User: The target is a MarR family winged helix-turn-helix transcriptional regulator from Streptomyces, possibly just one domain of it, and the binder is a nanobody.

Target sequence: MSGVSEARPSQSIGHVAAGLVACLPALNRSIERGIAGQLPYPKLPERQLALLQYVAEHDGATVHKAAGALRMMPNNVSALVTRLTEAGLLERHQDDTDRRVAHLRVTAKARQRISEVEDIAAAQLASALRTLTDGDLEALGSALGALEALTRRLRDHCA

Starting nanobody: QVQLVESGGGLVQPGGSLRLSCAASGSTFRDVDMGWYRQAPGKQRELVAHIRSNGNADYADSVKGRFTISRDNAKNTVYLQMNSLKPEDTAVYYCNEYRRSPSGRLIRGGGFEDSWGQGTQVTVSS

Predicted starting complex, target first:
Amino acid sequence: MSGVSEARPSQSIGHVAAGLVACLPALNRSIERGIAGQLPYPKLPERQLALLQYVAEHDGATVHKAAGALRMMPNNVSALVTRLTEAGLLERHQDDTDRRVAHLRVTAKARQRISEVEDIAAAQLASALRTLTDGDLEALGSALGALEALTRRLRDHCA
Amino acid sequence: QVQLVESGGGLVQPGGSLRLSCAASGSTFRDVDMGWYRQAPGKQRELVAHIRSNGNADYADSVKGRFTISRDNAKNTVYLQMNSLKPEDTAVYYCNEYRRSPSGRLIRGGGFEDSWGQGTQVTVSS
């Protein structure tokens, strides 16, 4: 009775990293193509969208804080703010005590654009997820928290 | 899980007013952002007004100056006061919430397909 238990080898860091490098860009490209095919207008450039999403999540952020968080030069963020303000997607509100400081807010137009992108992406993903096995769906669901934690660790490492 | 119930819709003449209510049941209403959306037949659902947990609001250009969003955290309720109504405002109106993930991302509550209530119909016609 030498039952050698075949324990499944634990996932190596190298194996998981290689898998994520291989699959995440392909997944993202598929989602992006679906969004582009369904939007009635051109999708915003990535830096513009990133700034809008940051401000939507951090109402009242300054250019300085946004630049730090997005790892962009402050002059580049200021130029994006000007373009997005002219497009009706951001507003500047002057600080009550320091007129050189402006606090950024997204407009309802910007929230609508973010929501439309999210709805298209979610509908596309839901359609694809329905074609997966129950086991694959459960595996993806279980991984969501880990992916969020990894994203947070990558963001903190670069700060 | 939060359940959202919209009410207050009806038939009004152009120039009229209605006040919509969205009652939330479930956990921490005061910590979430709330939004009113509308969907006319054959059109995509669109954001009308958004109110943050701190009370700051923003509005679609088509309703600015006519609509006001407000919240009453004691009653777990968000309101939409609609004045100077136009036929173009005819739609089913829905509310929804945004919650923060542990990483700080705003996520529409309850999943995209299952988070919407029945809505309340607003019809503006002469």

Where is the site?

Advisor: It is mostly helical and highly charged, including target E57, R111, S115, E118, D119 and E148, with D59 in a loop and R105 in a strand. Numbering runs sequentially along each chain, without an antibody scheme. All structures and binding changes here are predictions, not measurements.

User: What does the nanobody variant N56S+G111L do? In CDR2, N56 hydrogen-bonds to target D59; in CDR3, G111 makes no lasting contact.

Advisor: Predicted binding is improved, and this becomes the current lead. S56 only grazes target R105, while L111 rests against target E118 and A122. Leucine probably adds nonpolar contact along that helix, though the two edits cannot be separated.

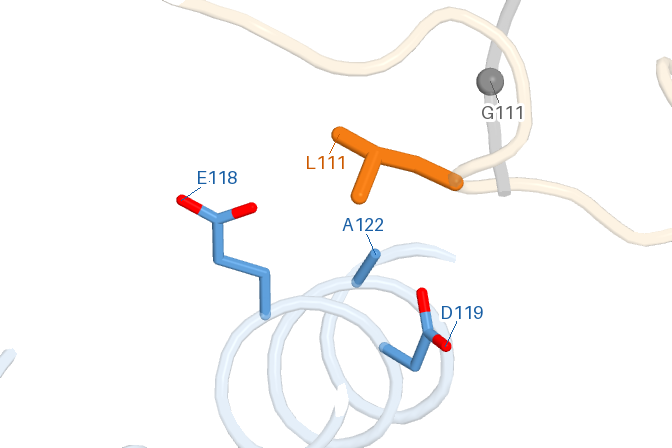
G111L beside target E118, D119 and A122, with the old binder laid onto the new pose, the old side chain gray, the new one orange and target residues blue. Dashes in these pictures mark polar contacts in a single prediction; a bond that most other predictions lack is treated as absent in the text.

User: What about S56P+R108E? Binder S56 grazes target R105, and CDR3's R108 hydrogen-bonds to target S115 and forms a salt bridge with D119.

Advisor: The pair is predicted to be strongly deleterious. No reliable complex emerges, so the new contacts are unknown. Glutamate would plausibly be repelled by target D119, and proline may strain CDR2.

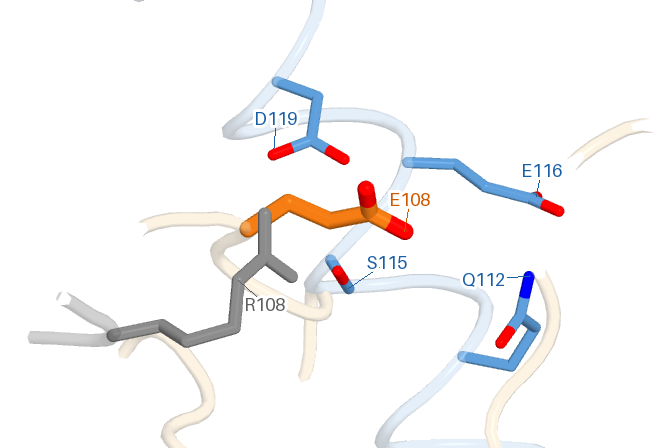
R108E laid onto the earlier design's pose, with target Q112, S115, E116 and D119.

User: And D58N+L111D? CDR2's D58 touches target A108 and pairs with target R111; binder L111 lies against target E118 and A122.

Advisor: Predicted affinity is much lower, and the placement is too uncertain to read. Asparagine lacks the charge for the salt bridge, while aspartate would bring negative charge near target E118. Either could hurt.

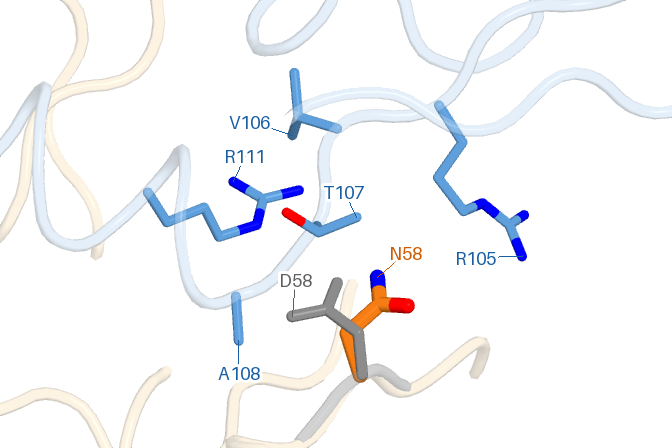
D58N laid onto the earlier design's pose, with target R105, V106, T107, A108 and R111.

User: How does D58A+R105Y fare? Binder D58 pairs with target R111, and the binder's own R105, in CDR3, bridges to target E57 and E118.

Advisor: It is a far poorer predicted binder, with no trustworthy model of the complex. Neither replacement is charged, so lost salt bridges from both loops are a likely cause.

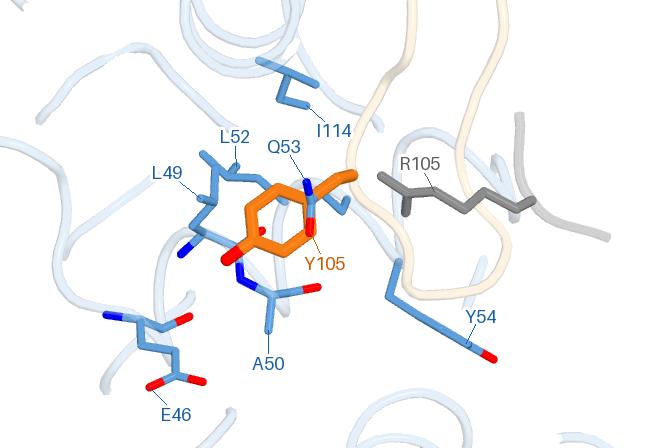
Binder R105Y laid onto the earlier design's pose, with target E46, L49, A50, L52, Q53, Y54 and I114.

User: Consider S103R+G104Q in CDR3. S103 lies against target E148 and hydrogen-bonds to it through its backbone; G104 brushes target E57.

Advisor: This is predicted to impair binding severely, and the binder cannot be placed with confidence. Two long side chains may crowd a turn suited to small ones.

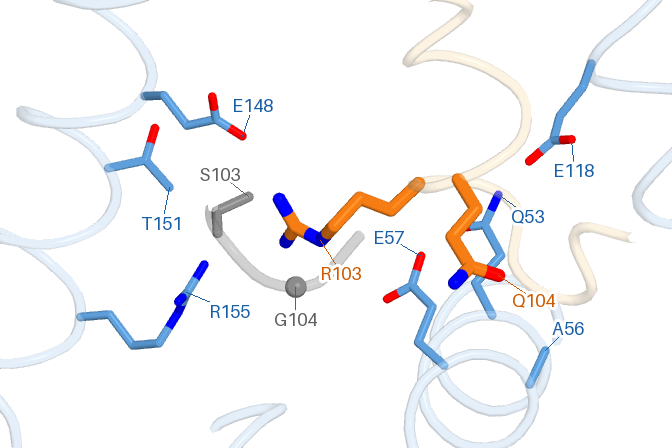
S103R+G104Q laid onto the earlier design's pose, with target Q53, A56, E57, E118, E148, T151 and R155.

User: What happens with R52Y+S103N? CDR2's R52 forms a salt bridge with target D59 but sits near the like-charged target R105 and R111. Binder S103 holds target E148.

Advisor: Predicted binding is reduced. Y52 touches all three of arginine's neighbors and hydrogen-bonds to target R111, but binder D58 loses its salt bridge there. N103 trades target E148 for a backbone hydrogen bond to R155. The bulky ring may disturb a more valuable pairing, though either edit could be responsible.

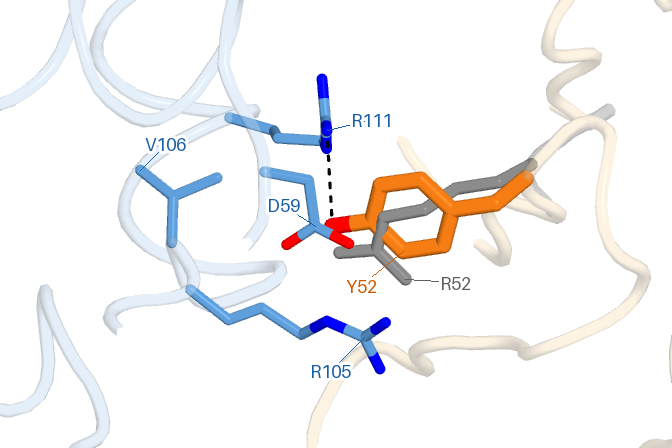
R52Y with target D59, R105, V106 and R111.

User: And R52T+G109S? Binder R52 has that same mix of attraction and repulsion, while CDR3's G109 has no regular partner.

Advisor: Predicted affinity is higher, making this the current lead. T52 still touches target D59, binder A57 regains a backbone hydrogen bond to target R105 that the starting design has, and S109 stays clear. A small neutral residue probably relieves repulsion from the target's arginines without tyrosine's bulk, although S109 may contribute indirectly.

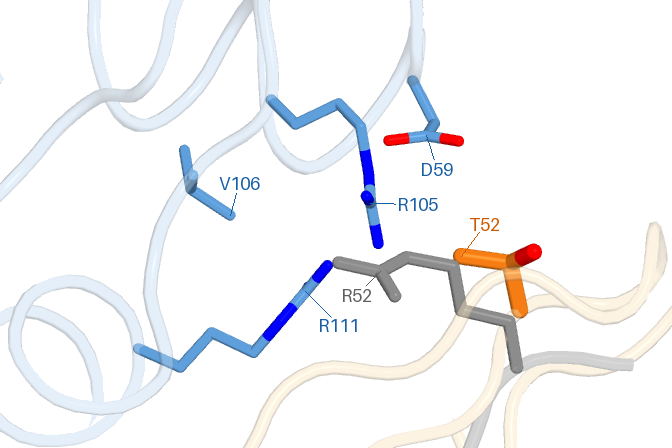
R52T with target D59, R105, V106 and R111.

User: What of T28D+D58A+S101L? CDR1's T28 makes no persistent contact. Binder D58 bonds to target R111 and the backbone of A108, and CDR3's S101 hydrogen-bonds to target E148.

Advisor: The combination is predicted to be deleterious. D28 remains uninvolved, A58 only skims target V106, T107 and A108, and L101 touches target E148 without bonding. Binder S103 also loses its hydrogen bonds to E148. Nonpolar side chains seem poor substitutes opposite these charges.

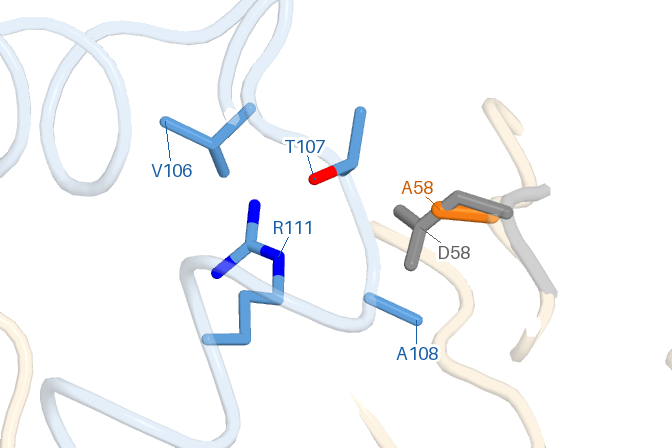
D58A with target V106, T107, A108 and R111.

User: How about T52N+N54R+Y98W? Binder T52 touches target D59; CDR2's N54 and CDR3's Y98 have no stable contact.

Advisor: This is a better predicted binder and becomes the current lead. R54 forms a salt bridge with target D59, N52 only brushes that residue, and W98 does not engage. Framework Y37 gains a hydrogen bond to target S115. Position 54 may reach D59 with less repulsion than arginine meets at 52, but no variant isolates that edit.

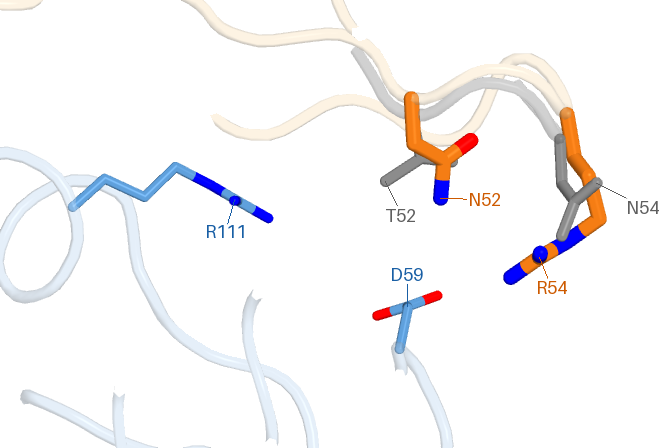
T52N+N54R with target D59 and R111.

User: What does P102M+L111V do? CDR3's P102 lightly touches target E148 and R152, and binder L111 rests on target E118.

Advisor: Predicted binding is greatly reduced. M102 keeps the same faint contacts, V111 touches target A122 instead of E118, and the side chains of binder S101 and S103 lose their hydrogen bonds to target E148. Proline may hold those serines in position, and valine may be too short to replace leucine.

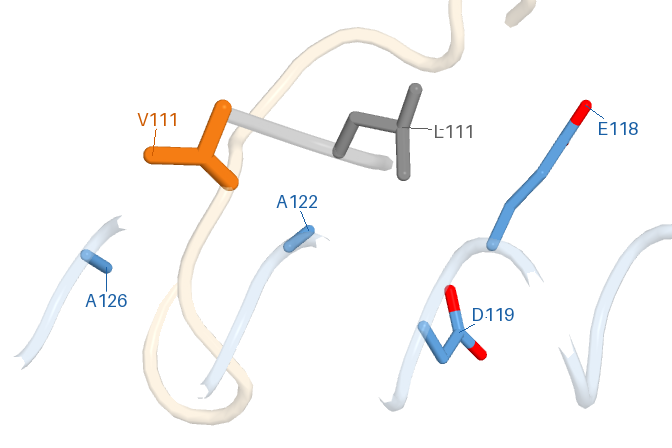
L111V with target E118, D119, A122 and A126.

User: And S56P+R108E on the current lead? Binder S56 now skims target D59 and R105, while binder R108 bridges to target E118 and D119.

Advisor: Again predicted affinity is far lower, with no dependable binding geometry. Charge reversal facing an acidic patch is the likely problem, but proline accompanies it both times.

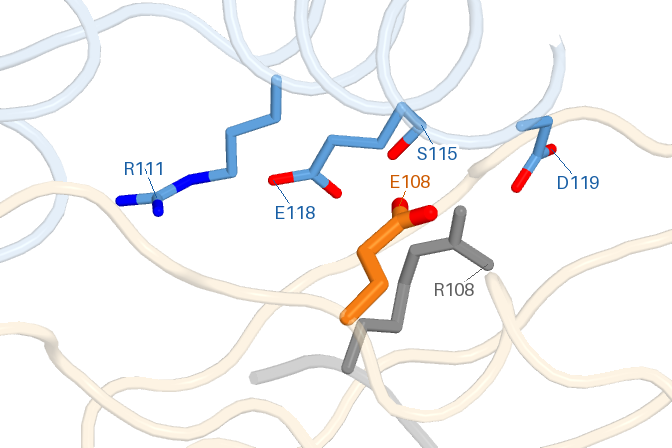
R108E laid onto the earlier design's pose, with target R111, S115, E118 and D119.

User: What about D58T+S101A+L111G? These binder residues respectively pair with target R111, hydrogen-bond to E148 and lie against E118.

Advisor: The edits are predicted to impair binding. T58 leans on target R105 instead, while A101 and G111 lose touch. Hydrogen bonds from binder Y37, R100 and S103 also disappear, suggesting that the interface loosens broadly.

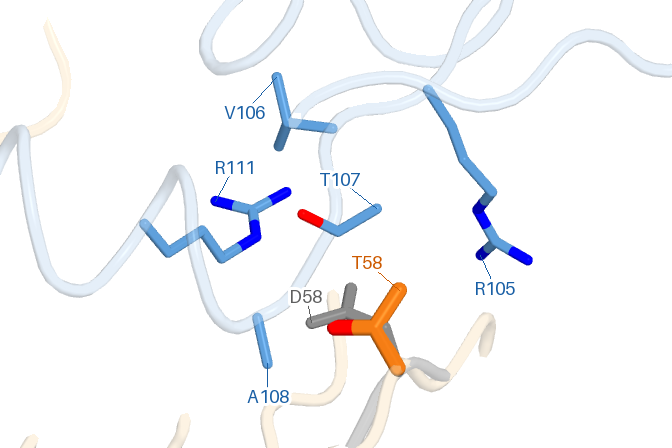
D58T with target R105, V106, T107, A108 and R111.

User: How does D58L+P102A compare? Binder D58 has its salt bridge to target R111, and binder P102 brushes target E148 and R152.

Advisor: It is a poorer predicted binder. L58 makes only glancing contacts with target R105 through A108 and R111. A102 settles against target E148, yet both neighboring serines lose their side-chain bonds to it, as with methionine. Lost charge and a looser turn could both matter.

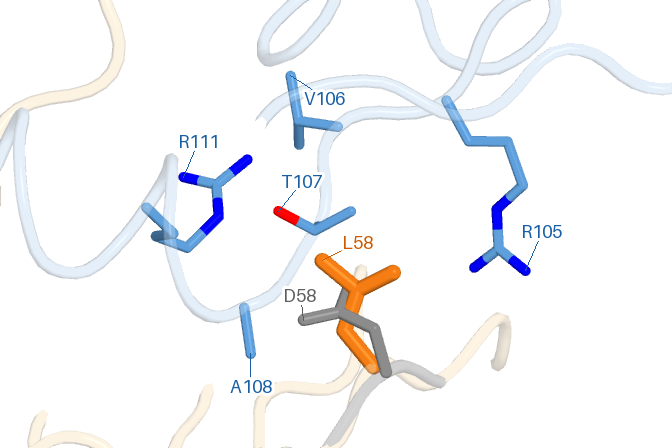
D58L with target R105, V106, T107, A108 and R111.

User: And R54H+L106W? Binder R54 pairs with target D59. CDR3's L106 lies against target E57 and hydrogen-bonds to it through its backbone.

Advisor: Predicted binding is sharply reduced. H54 loses contact, and W106 touches target E57 without the hydrogen bond. Binder Y37 and S101 lose their hydrogen bonds too. Histidine, shorter and mostly neutral, probably cannot replace arginine, while tryptophan may displace the loop.

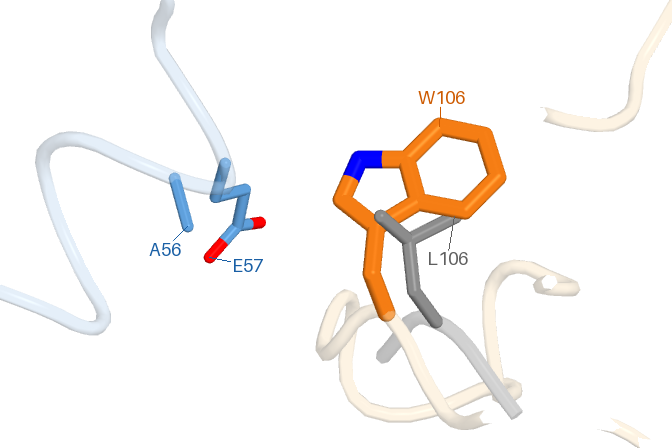
L106W with target A56 and E57.

User: What happens with S103R+L111R? Binder S103 hydrogen-bonds to target E148 and R155 and touches T151; binder L111 contacts target E118.

Advisor: The variant is predicted to be highly deleterious. Binder R103 lies against target R152, close to the like-charged R155, and binder R111 finds no partner. Despite nearby glutamates, neither arginine forms a salt bridge, so fit seems to matter as well as charge.

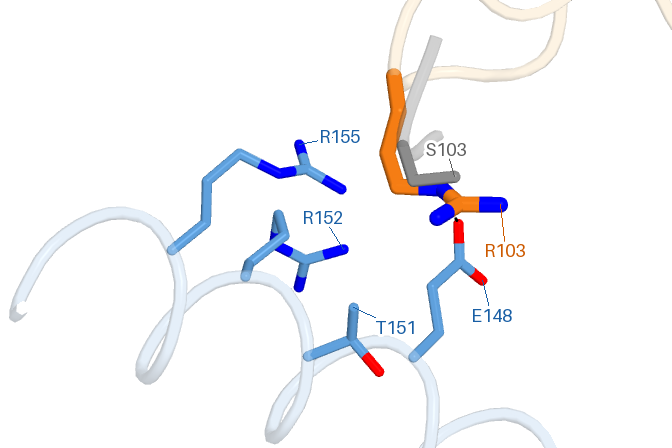
S103R with target E148, T151, R152 and R155.

User: What of S103N+L111T, which replaces the same binder residues contacting target E148, T151, R155 and E118?

Advisor: Predicted affinity is lower. N103 touches target E148 and bonds to its backbone, but loses T151 and R155. T111 loses contact, and binder S101 releases target E148. Even asparagine may be too large for this turn, and threonine probably lacks leucine's reach.

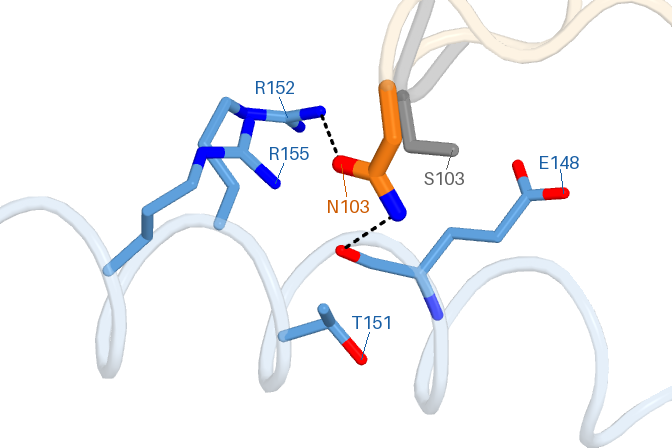
S103N with target E148, T151, R152 and R155.

User: Which design is best overall?

Advisor: The current lead, carrying R52N+N54R+N56S+Y98W+G109S+G111L relative to the start. It is a far better predicted binder than the starting nanobody, and its interface is modelled confidently.

Final sequence: QVQLVESGGGLVQPGGSLRLSCAASGSTFRDVDMGWYRQAPGKQRELVAHINSRGSADYADSVKGRFTISRDNAKNTVYLQMNSLKPEDTAVYYCNEWRRSPSGRLIRSGLFEDSWGQGTQVTVSS

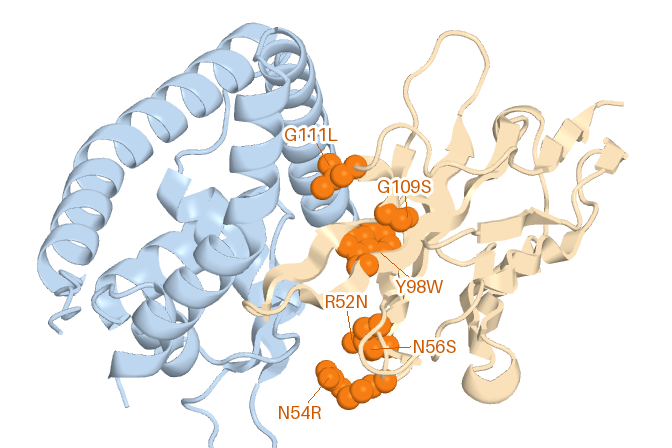
The whole final complex, with the target pale blue, the binder pale orange and side chains that differ from the start as orange spheres.

User: What does this target want from a binder?

Advisor: The predictions favor well-placed complementary charges: binder D58 against target R111, and binder arginines at 54, 105 and 108 against target D59, E57 and the E118/D119 patch, respectively. They also favor serines at binder 101 and 103 for target E148, with proline between them, and leucines at binder 106 and 111 against target E57 and E118. Binder position 52 seems to suit a small, neutral side chain. Binder Y37, L47, H50 and R100, all unvaried, add hydrogen bonds to target S115, Q112, R111 and E57, respectively.

The predictions argue against removing the charge at binder 58, reversing it at 108, enlarging 103, or putting short or charged residues at 111. Because every variant combines edits, each single-position preference remains an inference.